# Editing a nanobody against molybdopterin converting factor subunit 1

The target is molybdopterin converting factor subunit 1 from Rhodobacterales: MQVYYFSWVREKVGTGQEEIQTNSNTVKDLIDELSSKGENYTLAFSNLEHIKVAVDQVFVSDFNHPIKNAKEIAFFPPVTGG

The starting nanobody, numbered sequentially along its chain, is: QVQLVESGGGLVQAGGSLRLSCAASGSISDYDGLGWYRQAPGKQREVVATSLTENFAAYADSVKGRFTISRDNDKNTVDLQMNNLKPEDTADYYCRATKYSSDDDPPDYWGQGTQVTVSS

All structures and outcomes here are computed predictions, and none has been measured experimentally.

## CDR2 and the target strand around F59

Round 1 makes two edits in the binder's CDR2, A58T and Y59H. A58 rests against target F59, while Y59 forms backbone-to-backbone hydrogen bonds with target Q57 and F59. The predicted change in binding is a large decrease, so the starting sequence remains the working design. The variant has no reliable modelled placement, which leaves no contacts to explain the loss.

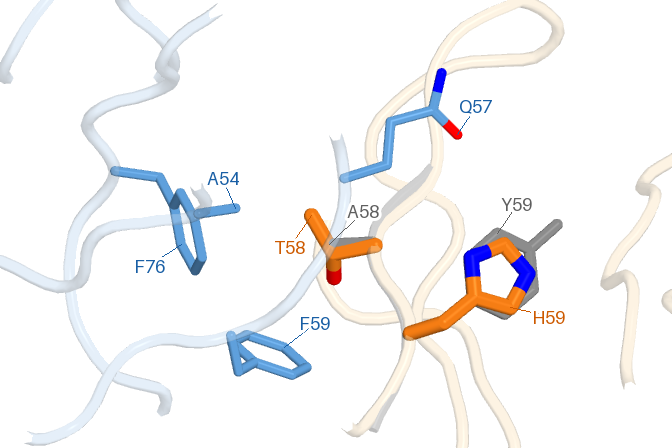
A58T and Y59H near target A54, Q57, F59 and F76, with old side chains gray, new ones orange and target residues blue. These views use one predicted model apiece and draw its polar contacts as dashes; the text goes by what most predictions agree on, which may be fewer bonds.

Round 2 pairs Y59E with Y100F. In CDR3, Y100 lies against target P77, P78 and V79 and has a backbone hydrogen bond to S7. The predicted outcome is a loss of binding. E59 keeps its backbone pairing, but F100 touches target S7 without bonding, and binder A57 loses its bond to target Q57. Either loss could contribute.

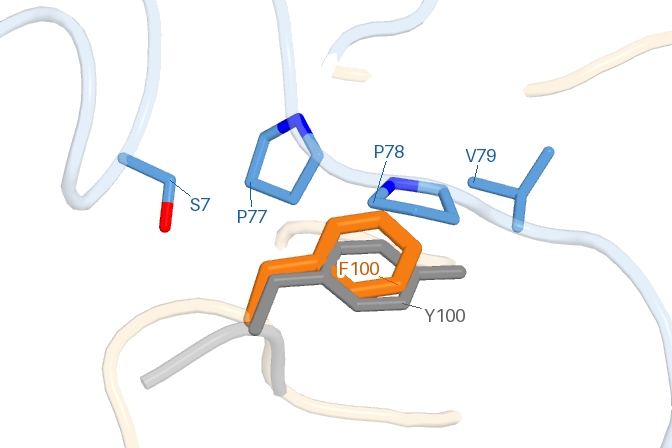
Y100F beside target S7, P77, P78 and V79.

Round 3 tries D32Y and A57R. D32, in CDR1, hydrogen-bonds to target S7, and A57, in CDR2, has a backbone bond to target Q57. Should these edits be adopted, the target is expected to be held more weakly. Y32 leans on target S7 and P77, while R57 only grazes Q57. The larger side chains apparently do not repay the lost hydrogen bonds.

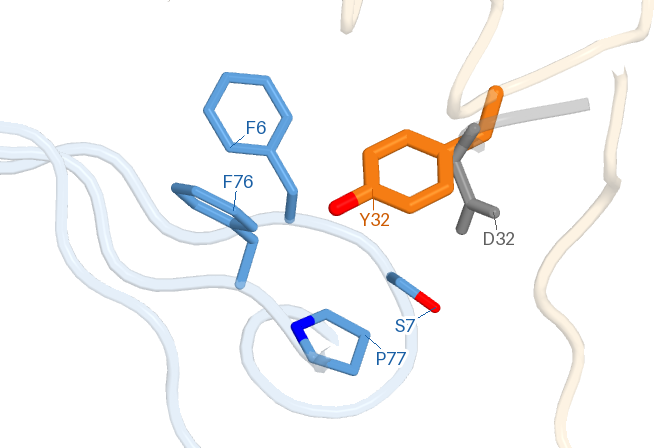
D32Y beside target F6, S7, F76 and P77.

Round 4 combines A57G, at the residue bonded to target Q57, with P106R, at a CDR3 position lacking steady target contact. Judged against the working design, the modelled hold is firmer, and both edits are carried forward. G57 keeps the backbone bond, and R106 just brushes target P78. Binder Y37 gains a bond to the backbone of target V79 and contact with T80, and binder T50 meets target F59. Meanwhile, binder R96 loses its bond to target T80, and Y100 leaves V79. Glycine's flexibility may let the interface resettle, but neither edit is tested alone.

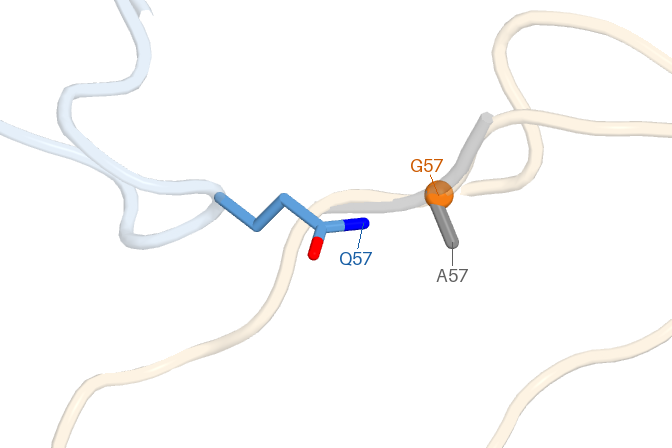
A57G beside target Q57.

## The target's S7 loop, tail and central strands

Round 5 introduces D32E and T98Q. D32 bonds to target S7, and T98, in CDR3, sits against target V79. Predicted binding decreases. E32 preserves the bond, but Q98 only skims target P78, V79 and T80, although binder T50 now reaches V79. Compact, branched threonine may fit against valine better than flexible glutamine does.

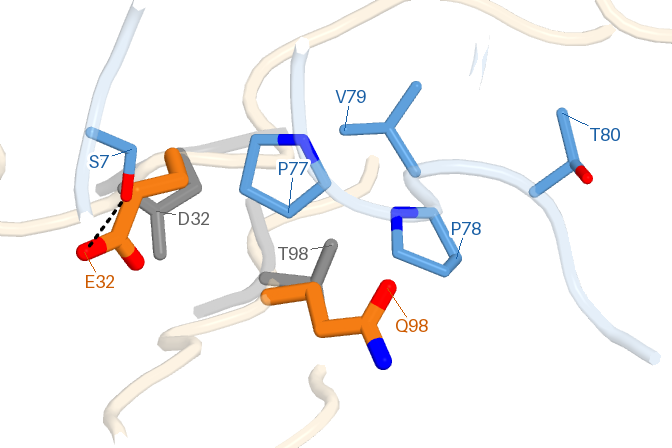
D32E and T98Q near target S7, P77, P78, V79 and T80.

Round 6 makes the single edit Y59L, at the residue whose backbone pairs with target Q57 and F59. The computed outcome is a large loss of binding. The pairing survives, but binder G57 loses its bond to target Q57, and binder Y37 and T98 lose their respective bond and contact with target V79. Tyrosine may therefore help position the wider binding surface, even though its direct bonds use only backbone atoms.

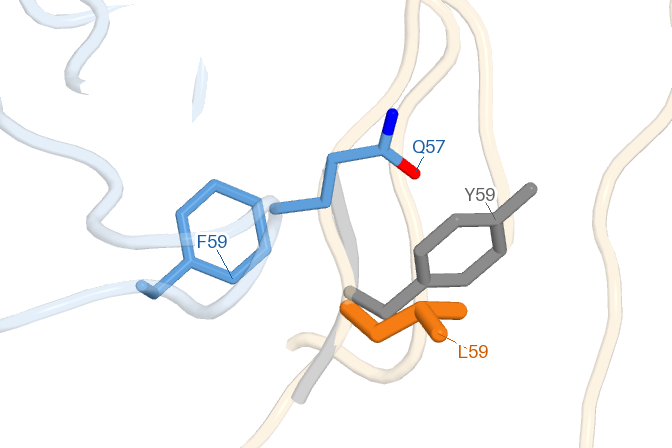
Y59L beside target Q57 and F59.

Round 7 tests L52F and Y100W. L52, in CDR2, nestles against target F6 and F76. Y100 now touches target W8, H50, P77 and P78 and hydrogen-bonds to H50. With these edits, the target is expected to be held more weakly. F52 keeps leucine's partners, while W100 trades target W8 and H50 for S7 and V79. Binder T50 and T98 lose contacts too. The added bulk may shift the fit, though either edit could be responsible.

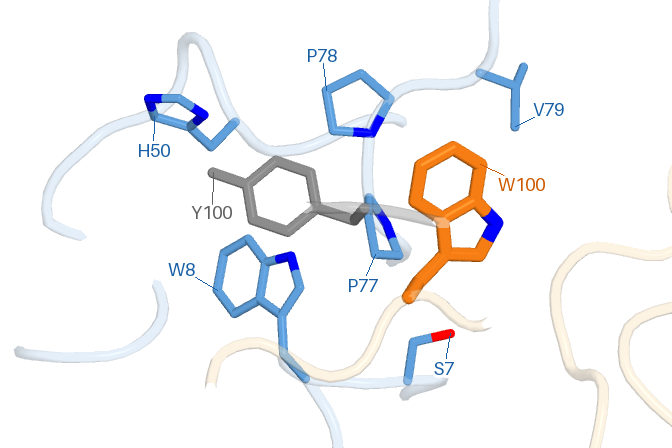
Y100W among target S7, W8, H50, P77, P78 and V79.

Round 8 applies L52G and Y59F, changing the contact with target F6 and F76 and the residue paired with target Q57 and F59. Against the working design, the modelled hold is far looser. G52 hardly reaches target F6 and loses F76, and neighboring binder T53 also leaves F6. F59 in the binder keeps its backbone pairing, but G57's bond disappears. Removing leucine probably leaves a hydrophobic gap, and the missing tyrosine hydroxyl may matter too.

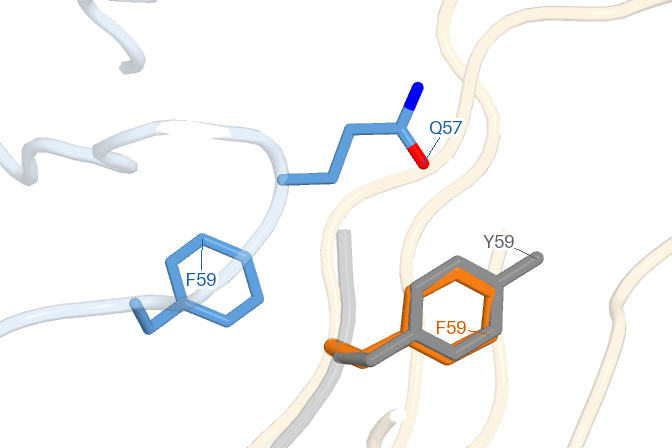
Y59F beside target Q57 and F59.

Round 9 joins T50F with Y59Q. Both are CDR2 residues that meet target F59, T50 by packing and Y59 through its backbone, which also bonds to Q57. Predicted binding falls sharply. F50 adds target V79 and Q59 keeps the pairing, but binder G57 and Y100 lose their hydrogen bonds, and T98 leaves target V79. This resembles the disruption after Y59L, so the new ring need not be the cause.

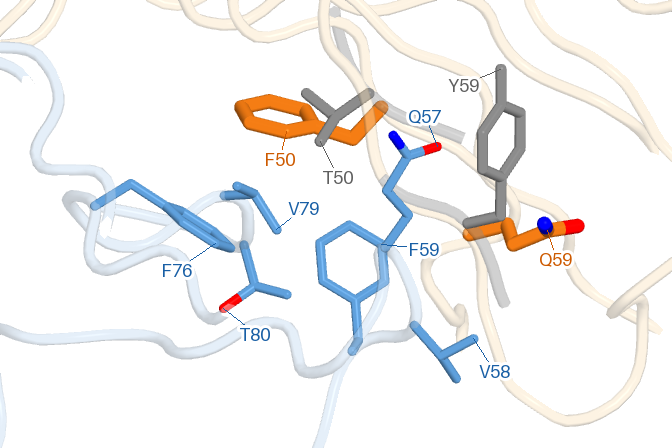
Y59Q and T50F near target Q57, V58, F59, F76, V79 and T80.

Round 10 makes only F56Y, in CDR2, where the ring lies against target Y4, F6, Q57, E72 and A74. The predicted outcome is a gain in binding, and the edit joins the working design. Y56 retains all those contacts and adds a hydrogen bond to target E72. The likely benefit is a hydroxyl placed beside a carboxylate without disturbing the ring's fit.

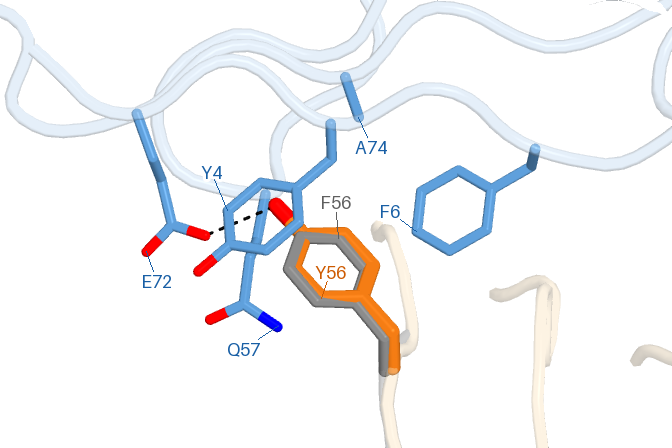
F56Y among target Y4, F6, Q57, E72 and A74.

## The aromatic patches and the strand edge

Round 11 brings L52Y and A58S. L52 contacts target F6 and F76, and A58 contacts target F59. Should this pair be adopted, the target is expected to be held much more weakly. Y52 keeps its partners and S58 adds target Q57, while binder Y100 slides from target W8 toward V79. Polar hydroxyls may suit these hydrophobic surroundings poorly, but the contacts give no clear explanation.

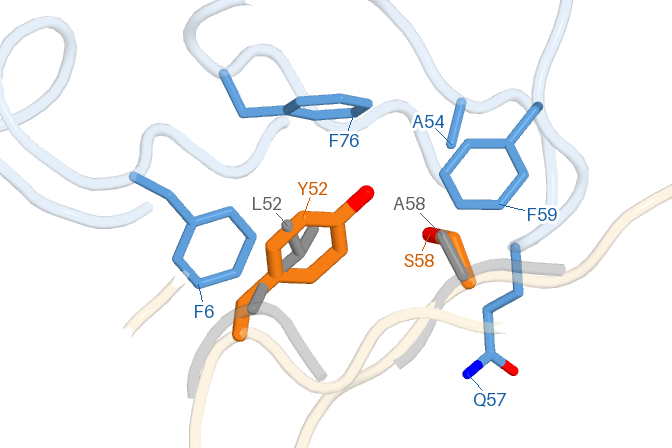
L52Y and A58S near target F6, A54, Q57, F59 and F76.

Round 12 combines T53S and Y100W. T53, in CDR2, touches target F6, while Y100 at this stage touches target W8, P77 and P78. Compared with the working design, the modelled hold is firmer, and both edits are kept. S53 still meets target F6, and W100 adds H50 to tyrosine's partners. Its broader ring plausibly covers this patch better. The same edit sat differently in round 7, so its value may depend on accompanying changes, and T53S may share the credit.

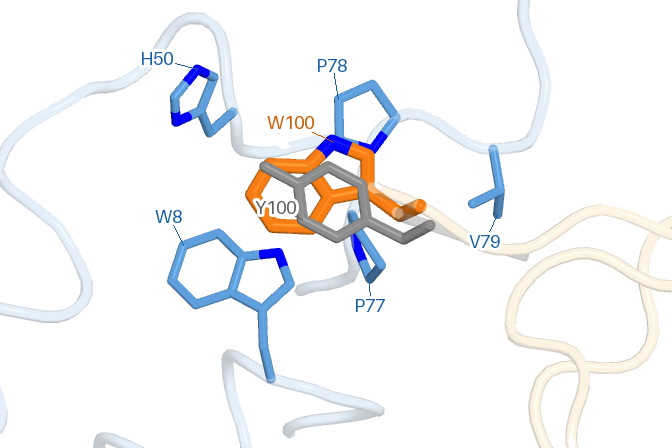
Y100W among target W8, H50, P77, P78 and V79.

Round 13 tries G57Y alone, at the backbone bond to target Q57. Predicted binding decreases. That bond persists, but binder Y37 and R96 lose their bonds to the backbone of target V79 and G81, respectively. The ring gains no contact and may nudge the binder away from the target's tail.

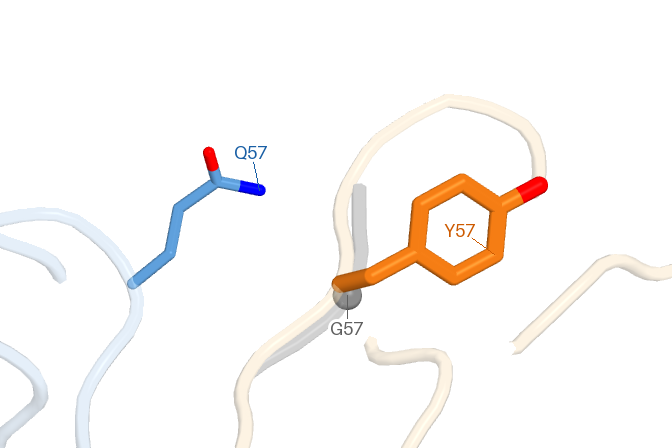
G57Y beside target Q57.

Round 14 pairs A58S with W100Y. A58 rests on target F59, and W100 covers target W8, H50, P77 and P78. The computed outcome is a large loss of binding. Y100 keeps those partners and even bonds to H50, and S58 again adds target Q57, but binder Y37 lets go of target T80. Every variant with a hydroxyl at binder position 58 has fared much worse, which suggests a preference for alanine, although none isolates it.

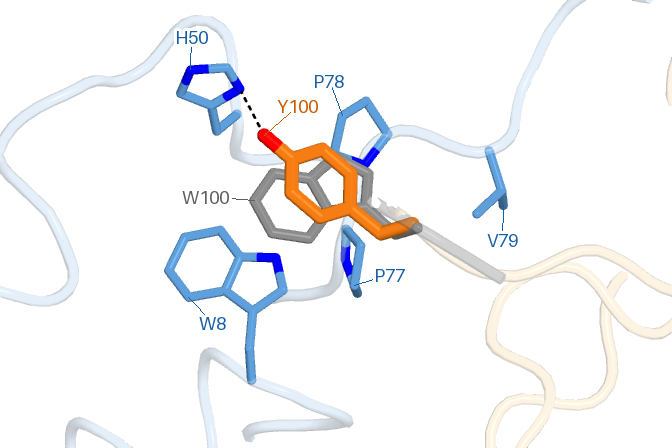
W100Y among target W8, H50, P77, P78 and V79.

Round 15 tests Y59W and R96I. Y59 pairs with target Q57 and F59, and R96, in CDR3, bonds to the backbone of target G81. With these edits, the target is expected to be held far more weakly. W59 keeps the pairing and leans on target Q57. I96 touches target T80, but its side chain cannot hydrogen-bond, and binder Y37 also loses its bonds to target V79 and T80. New packing seems a poor substitute for polar anchors on the tail.

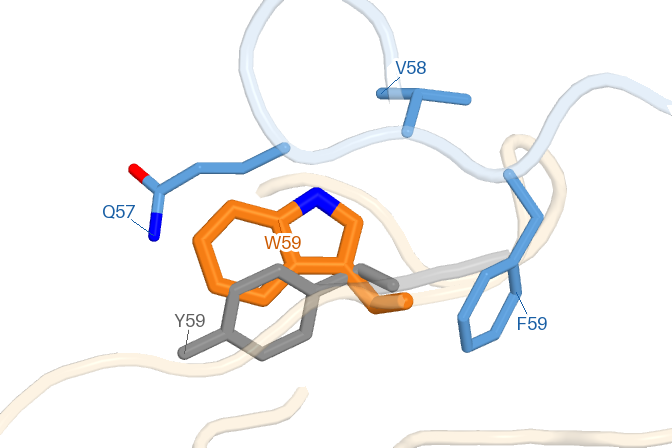
Y59W beside target Q57, V58 and F59.

Round 16 makes Y56L and G57L. Y56 spans target Y4, F6, Q57, E72 and A74, bonding to E72, and G57 bonds to target Q57. Judged against the working design, the modelled hold is far looser. L56 retains only target Y4 and A74, L57 scarcely meets Q57, and binder D32 and Y37 lose their hydrogen bonds. Leucine probably cannot replace the broad ring at 56 and may crowd position 57.

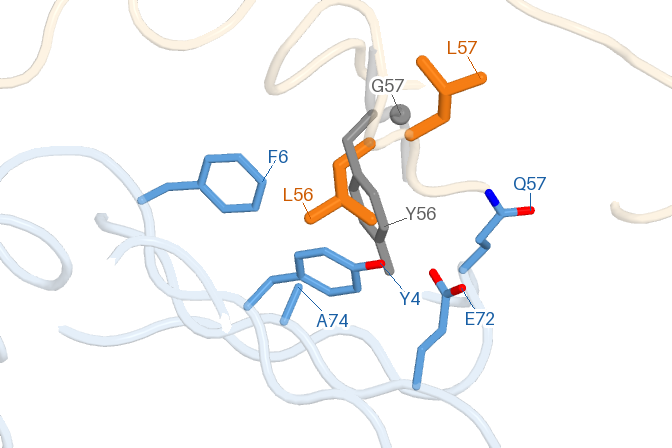
Y56L and G57L near target Y4, F6, Q57, E72 and A74.

## The whole interface

The best design comes from round 12 and carries T53S, F56Y, A57G, Y100W and P106R. It is predicted to bind far better than the start, with a confidently modelled interface.

Its sequence is: QVQLVESGGGLVQAGGSLRLSCAASGSISDYDGLGWYRQAPGKQREVVATSLSENYGAYADSVKGRFTISRDNDKNTVDLQMNNLKPEDTADYYCRATKWSSDDDRPDYWGQGTQVTVSS

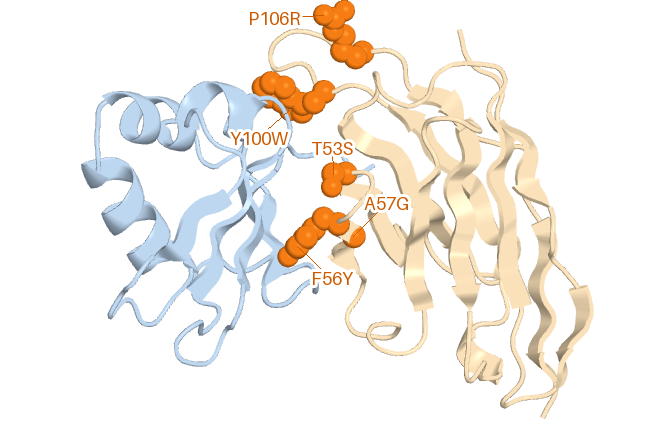
The final complex, with the target pale blue, the binder pale orange and side chains that differ from the start as orange spheres.

The predictions favor a CDR2 that pairs its backbone with target Q57 and F59, with glycine at binder position 57, alanine at 58 and tyrosine at 59. Over the target's aromatic patch, they favor leucine at 52 against F6 and F76, and tyrosine at 56 to combine ring packing with a bond to E72.

Elsewhere, they favor binder D32 bonding to target S7, compact T98 against target V79, and Y37 and R96 bonding to the tail's backbone. A large aromatic at 100, tryptophan alongside S53 in the best design, covers target W8, H50, P77 and P78. Many of these preferences rest on paired edits and remain tentative.

The changes to avoid, on these predictions, are replacing binder Y59, adding bulk at 57, putting a hydroxyl at 58, swapping L52 for glycine or an aromatic, and trading hydrogen bonds for extra packing.